Client: My target is a TIGR02588 family protein from Cyanophyceae, with this sequence: MAALILLGLVGLIFFDWQTNQNRPPAFAVAVSEAVRVTDGRYYVPFAITNTGGRIARMVQVTAELDIAGVDEETGEQQIDFLSGHETKAGSFVFTHDPQVGDLVVRVASYRLP

The starting design is a 68-residue minibinder: SRVIEIIVKKLKDKVVITFIYEDGSEETFFFYPKGKALATKDGNQTLFIFLSDKDYKLLLKAVKEALQ

This is the structural model for those sequences.
């Protein structure tokens, strides 16, 4: 019973978002596997698209790199404004190779104007 | 295809929700309670949507019950 409620709820959340005519900000994030290495630093490009119709501001993008036996590395990027359907690019910088660990990039928060 | 199993796993900062279908396929969703966000993979991208207060409260309750 609880499992079916969870399935239905997740489905309804995405369905409601998909069908909303004034779609609130939502974000698609792509992380590039083409890591650039310069002076012992690992640069990881990402792209973020606001897939909703409303502009978002102060969009906080965070990265967490976890490698076994190594202290976690974190990064933060703020995108001041991201219009509906607009894509912007950025990068995170790490001191260890992200390809040998678990890299999670996510959108932590945003604000409306 | 019908869902035959749902796996809920709590990690440090997220809850991973996996739906397993009769045909053997799977769908995975990531719930971030602190940020009130729900995420899913779509090709080489991850889609993040933010939850209303109502949806957040309902999802949090359902997840807690599933983890018991």
């Amino acid at each position: 019973m609880a499992a079916l409620i969870l399935l239905g709820l997740v489905g309804l959340i995405f369905f409601d978002w998909q069908t909303n005519q004034n779609r609130p900000p939502a974000f698609a994030v792509a992380v590039s596997e083409a890591v650039r290495v310069t002076d012992g630093r690992y640069y990881v490009p990402f792209a973020i698209t606001n897939t909703g119709g409303r502009i978002a501001r102060m969009v906080q993008v965070t990265a967490e790199l976890d490698i076994a036996g190594v202290d976690e590395e974190t990064g933060e990027q703020q995108i001041d404004f991201l219009s509906g359907h607009e894509t912007k690019a950025g990068s995170f910088v790490f001191t260890h190779d992200p390809q040998v660990g678990d890299l999670v990039v996510r959108v932590a928060s945003y604000r409306l104007p | 295809s019908r869902v035959i199993e749902i796996i809920v796993k709590k990690l440090k900062d997220k809850v991973v929700i996996t739906f397993i279908y009769e045909d053997g396929s799977e769908e995975t969703f990531f719930f971030y309670p602190k940020g009130k966000a729900l995420a899913t993979k779509d090709g080489n991208q991850t889609l993040f949507i933010f939850l209303s207060d109502k949806d957040y409260k309902l999802l949090l309750k359902a997840v807690k019950e599933a983890l018991q």

How does it sit on the target?

Consultant: Nothing here is measured; the structures and all effects on binding are computed predictions. The binder's fifth strand pairs with a target strand, Thr46 and Phe48 making backbone hydrogen bonds to the target's Val29 and Phe27. The Phe48 side chain rests on target Val29, Arg106 and Val107, while binder Phe50 lies against target Phe27 and the stretch from Val107 to Tyr110.

Binder residues including Phe19, Phe29, Leu38 and Ile49 cover a hydrophobic target helix. In a binder loop, Lys12 forms a salt bridge with target Glu72, and Asp13 sits near target Glu64.

Client: The first step changes the binder's lysine 14 to asparagine and leucine 47 to valine. What happens?

Consultant: The pair is predicted to be neutral, so the starting design stays. Val47, on the fifth strand, settles against target Ala28, where leucine only grazes several residues. Asn14, in a loop, gives up a faint contact with target Val104.

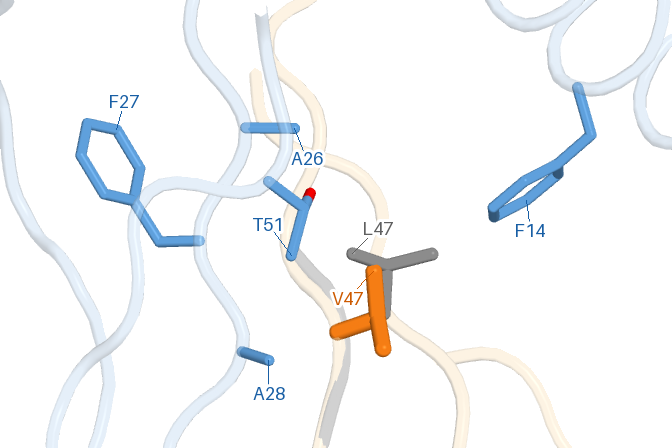
Leucine 47 to valine, with the old side chain gray, the new one orange, and target residues including Phe27 and Ala28 blue. In every panel, a dashed line is a polar contact in that particular model; some don't hold up in repeat predictions, and the text doesn't count them.

Client: What about isoleucine 49 to tyrosine with phenylalanine 50 to glutamine?

Consultant: The modelled interface deteriorates sharply, and the binder shifts position. Tyr49 keeps target Phe14 but trades Trp17 for Ala28. Gln50 hydrogen-bonds to the target backbone, yet loses Ala108, Ser109 and Tyr110. Those bonds may be poor compensation for aromatic packing, though either substitution could be responsible.

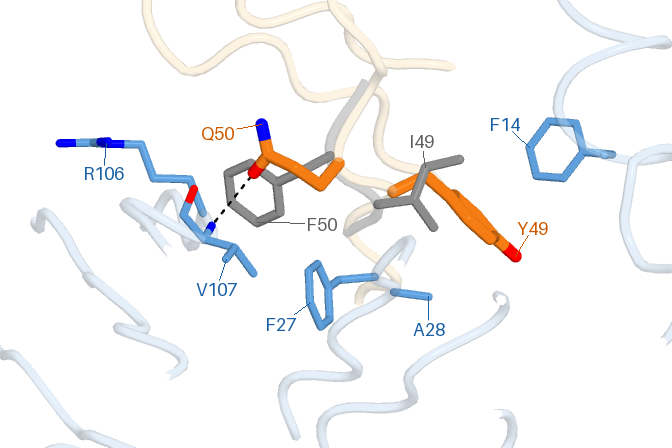
Isoleucine 49 to tyrosine and phenylalanine 50 to glutamine near target Phe14, Phe27 and Val107, with the old binder laid onto the new pose.

Client: And threonine 46 to serine?

Consultant: Predicted binding is essentially unchanged, and threonine stays. The bond to target Val29 comes from the backbone, so it survives the loss of a methyl group. Nearby, binder Asn44 gains a backbone bond to target Val31, and Leu47 picks up target Trp17 and Ala28 as Gln45 leaves the latter.

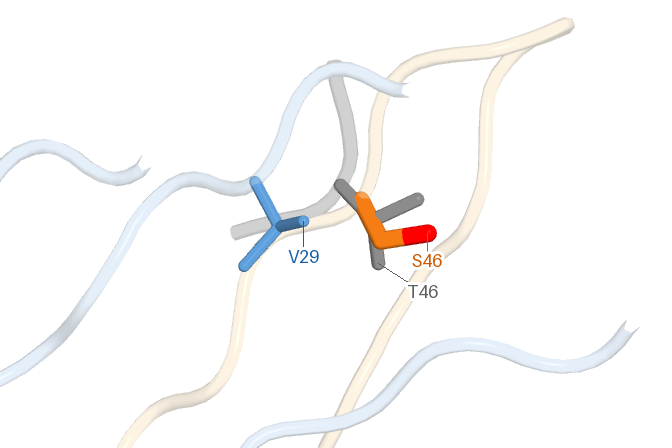
Threonine 46 to serine beside target Val29.

Client: How does phenylalanine 48 to methionine fare?

Consultant: It is predicted to weaken binding greatly. Methionine keeps the backbone bond to target Phe27 and still touches Arg106 and Val107, but loses Val29. A flexible chain probably cannot fill this space as the broad, rigid ring does.

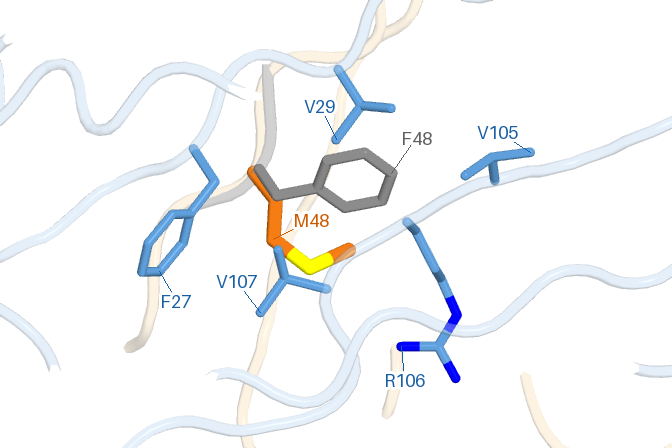
Phenylalanine 48 to methionine among target Phe27, Val29, Arg106 and Val107.

Client: Next is aspartate 13 to arginine with glutamine 45 to valine.

Consultant: This step is predicted to strengthen binding, and it becomes the best design so far. Aspartate puts a negative charge beside target Glu64, whereas arginine forms salt bridges with both Glu64 and Glu72, although it also approaches the target's positive Arg106.

On the fifth strand, Val45 touches target Ala30 where glutamine touches Ala28. Binder Asn44 gains hydrogen bonds to target Val31, while Phe48 loses target Val107. Turning repulsion into attraction is a plausible cause, but the two substitutions cannot be separated here.

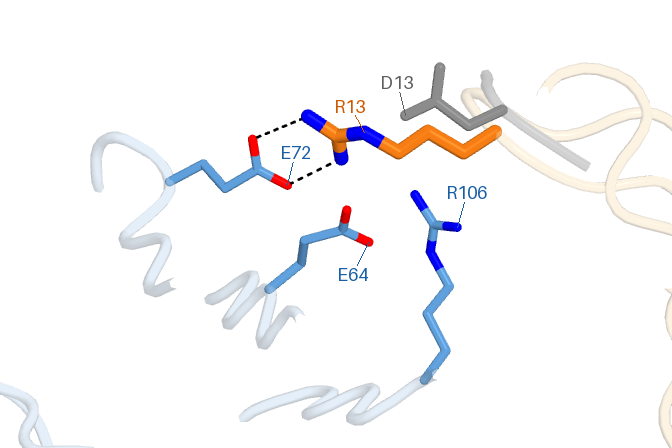
Aspartate 13 to arginine near target Glu64, Glu72 and Arg106.

Client: What does threonine 46 to serine do in this new design?

Consultant: Here it is predicted to be deleterious. The backbone bond to target Val29 persists, binder Tyr32 gains target Val104, and Arg13 is no longer close to target Arg106. None of that readily explains the decline.

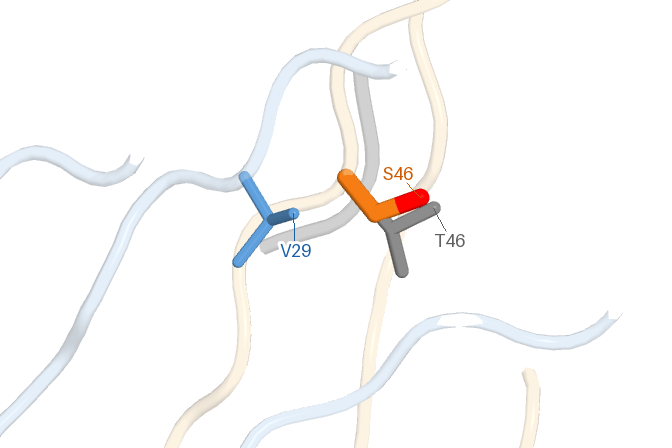
Threonine 46 to serine, with target Val29.

Client: Then leucine 47 to isoleucine, together with alanine 66 to glycine?

Consultant: Together they are predicted to diminish binding. Ile47 rests on target Ala28, and position 66 only brushes target Ala2 with either residue. Glycine may loosen the binder's helix, but its effect is not isolated.

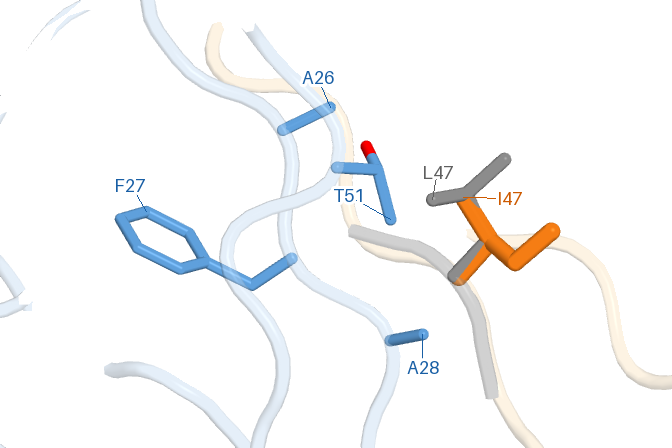
Leucine 47 to isoleucine near target Ala26, Phe27, Ala28 and Thr51.

Client: What comes of serine 52 to lysine?

Consultant: It is predicted to be neutral and is not kept. Serine in this loop has no stable partner, and the longer lysine reaches target Pro24 without evident benefit.

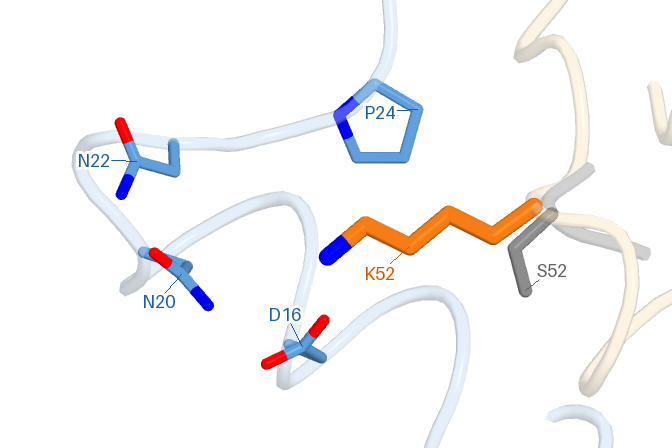
Serine 52 to lysine near target Asp16, Asn20, Asn22 and Pro24.

Client: And arginine 13 to lysine?

Consultant: The modelled interface holds about level, so arginine stays. Lysine keeps the salt bridge to target Glu64, while the bridges from binder positions 12 and 13 to Glu72 disappear. This suggests that either positive residue serves beside Glu64, and that the Glu72 bridges are dispensable.

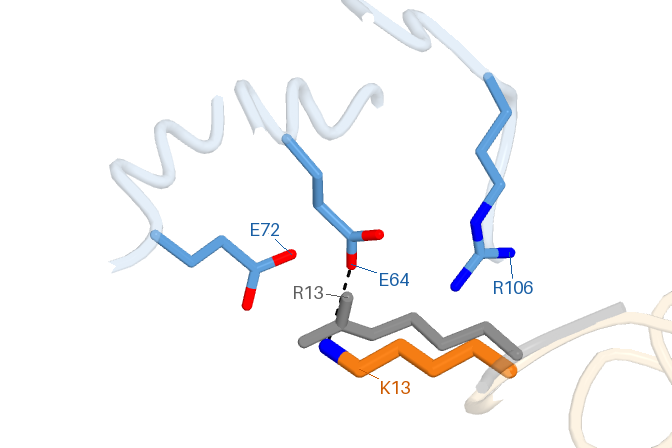
Arginine 13 to lysine beside target Glu64, Glu72 and Arg106.

Client: How about alanine 62 to tryptophan?

Consultant: Predicted binding hardly moves, and alanine stays. From the binder's helix, the large ring presses on target Ala2, Ile5 and Leu6, which alanine scarcely reaches. Binder Ile17 loses target Leu6, however, so one contact may simply replace another.

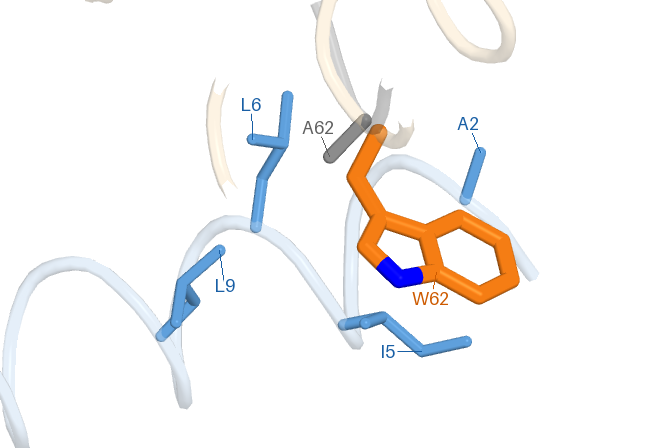
Alanine 62 to tryptophan against target Ala2, Ile5, Leu6 and Leu9.

Client: What follows from phenylalanine 48 to isoleucine?

Consultant: That substitution is predicted to weaken binding. Like methionine, isoleucine keeps the backbone bond and the contact with target Arg106 but loses Val29. Hydrophobicity alone seems insufficient here without the ring's size and shape.

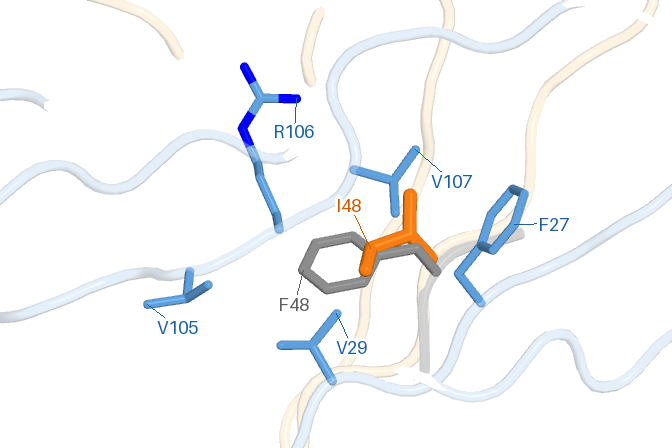
Phenylalanine 48 to isoleucine among target Phe27, Val29 and Arg106.

Client: And phenylalanine 50 to tyrosine?

Consultant: It is predicted to be strongly deleterious. Both residues make a backbone bond to target Pro25 and touch Phe27, Val107 and Tyr110. Tyrosine adds a hydrogen bond to the Val107 backbone but loses Ala108 and Ser109. Accommodating the hydroxyl probably displaces the ring from a snug fit.

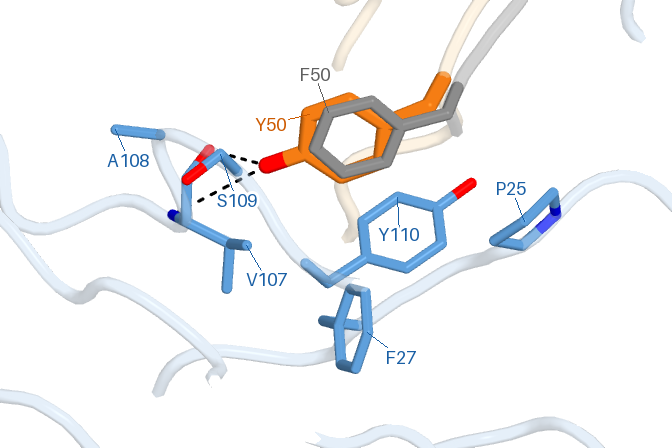
Phenylalanine 50 to tyrosine near target Phe27, Val107, Ala108, Ser109 and Tyr110.

Client: The next step pairs isoleucine 6 to methionine with valine 63 to tryptophan.

Consultant: The predicted effect is neutral, and neither is carried forward. On the first strand, Met6 adds target Ala2 and Leu6 to the existing Ala3 contact. Trp63, in the binder's helix, only skims target Leu6, as valine does, and binder Phe19 loses target Val10.

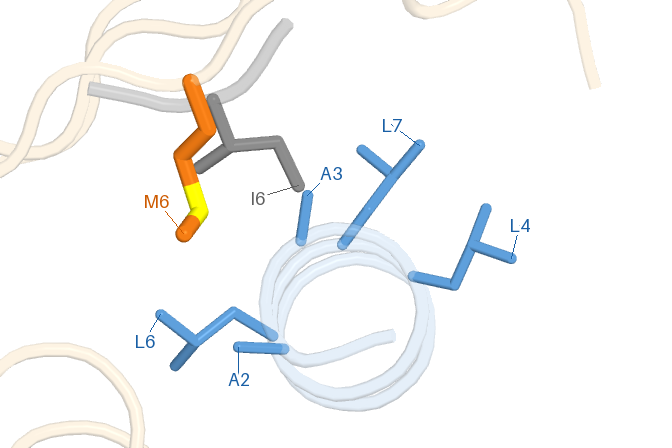
Isoleucine 6 to methionine beside target Ala2, Ala3 and Leu6.

Client: What about serine 1 to aspartate?

Consultant: The modelled interface deteriorates. Neither residue at this end of the binder makes lasting contact with the target, so the contacts leave the result unexplained.

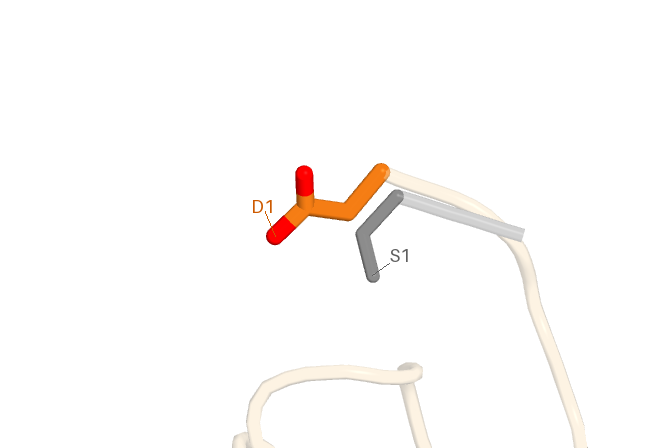
Serine 1 to aspartate, with no target residue close enough to be drawn.

Client: Now phenylalanine 48 to valine, along with phenylalanine 50 to aspartate?

Consultant: These are predicted to diminish binding severely. The binder can no longer be placed reliably, so there are no new contacts to interpret. Removing both rings, and putting a charge where one meets a largely nonpolar target surface, probably undermines the interface.

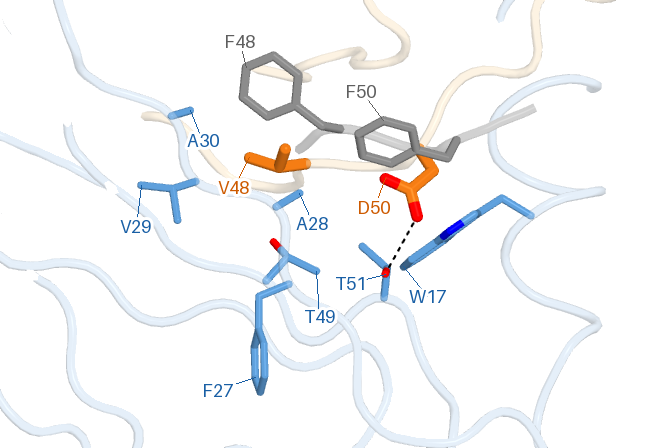
Phenylalanine 48 to valine and phenylalanine 50 to aspartate, with target residues including Trp17, Phe27 and Val29.

Client: And phenylalanine 50 to asparagine with glutamate 65 to lysine?

Consultant: Binding is predicted to weaken greatly. Asn50 hydrogen-bonds to the backbone of target Pro25 but gives up all the ring's packing. Lys65, in the binder's helix, makes firmer contact with target Ala2. The lost ring is the likelier cause, though this step changes both positions.

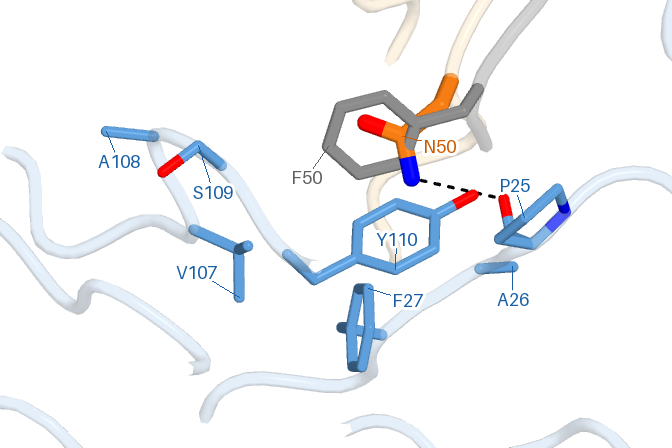
Phenylalanine 50 to asparagine near target Pro25, Phe27 and Tyr110.

Client: What does glycine 35 to aspartate do?

Consultant: It is predicted to boost binding, and it joins Arg13 and Val45 in the best design so far. Glycine in this loop hardly reaches target Ala108. Aspartate rests against it and forms a salt bridge with target Arg106. The gain probably comes from giving a charged partner to an arginine that binder Tyr32 and Phe48 already lean on.

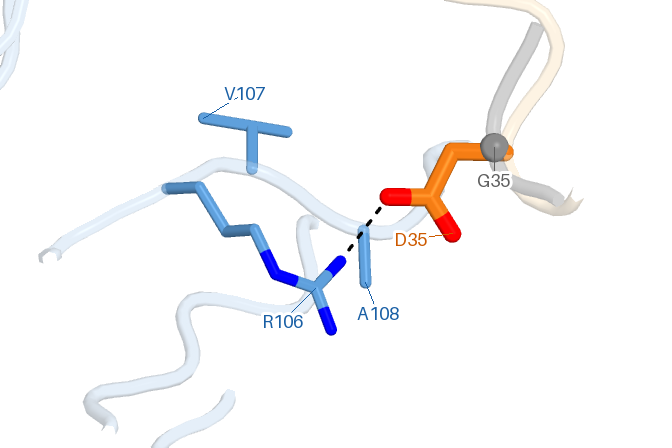
Glycine 35 to aspartate beside target Arg106, Val107 and Ala108.

Client: From there, what about threonine 46 to serine with phenylalanine 50 to proline?

Consultant: The combination is predicted to be deleterious. Ser46 keeps the backbone bond to target Val29. Pro50 touches target Ala26, Phe27 and Tyr110 but loses Val107 through Ser109. That resembles the other losses at position 50, although serine may contribute.

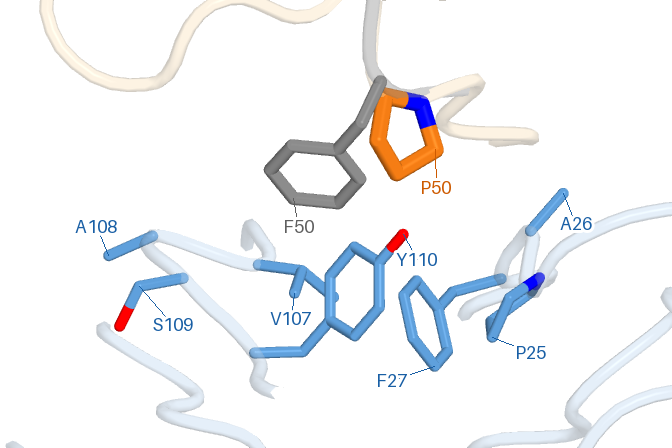
Phenylalanine 50 to proline near target Ala26, Phe27, Val107 and Tyr110.

Client: And leucine 11 to lysine with threonine 46 to serine?

Consultant: They are predicted to be neutral, and neither is kept. Position 11, in a loop, has no regular target partner with either residue, and Ser46 again preserves the bond to target Val29.

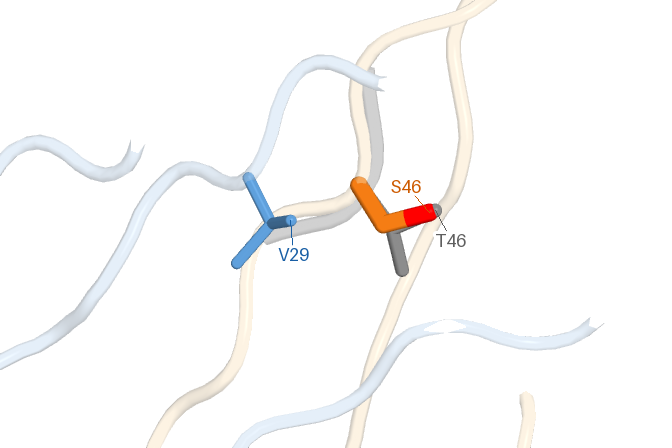
Threonine 46 to serine next to target Val29.

Client: Which design comes out best overall?

Consultant: The one carrying aspartate 13 to arginine, glycine 35 to aspartate and glutamine 45 to valine. It is predicted to bind better than the start, and its interface is modelled with confidence.

Its sequence is: SRVIEIIVKKLKRKVVITFIYEDGSEETFFFYPKDKALATKDGNVTLFIFLSDKDYKLLLKAVKEALQ

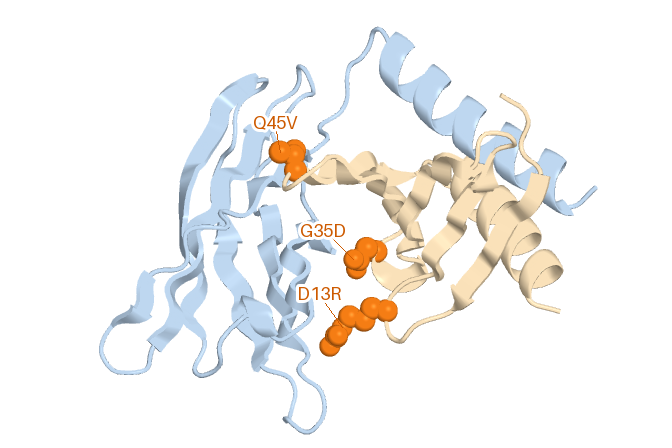
The whole final complex, with the target pale blue, the binder pale orange and the side chains that differ from the start as orange spheres.

Client: So what does this target want from a binder?

Consultant: The predictions favor a strand that pairs with the target's Phe27 to Val31 and carries phenylalanine at binder positions 48 and 50. The first ring spans target Val29 and Arg106, and the second covers Phe27 and Val107 through Tyr110. Every step that replaces either is predicted to weaken binding, even with a residue as similar as tyrosine at 50.

Around that core, they favor complementary charges in the binder's loops: aspartate at 35 for target Arg106, and arginine or lysine at 13 for target Glu64. Valine at 45 fits against target Ala30, though its predicted benefit appears only alongside the change at 13. Threonine is the safer choice at 46, since serine alone is neutral or deleterious in the predictions, depending on the background.

The binder's hydrophobic residues, including Phe19, Phe29, Leu38 and Ile49, continue to cover the target helix, but extra bulk at 6, 62 and 63 brings no predicted gain. The predictions also argue against aspartate at 1, against isoleucine at 47 combined with glycine at 66, and above all against giving up either central ring, even for a new hydrogen bond.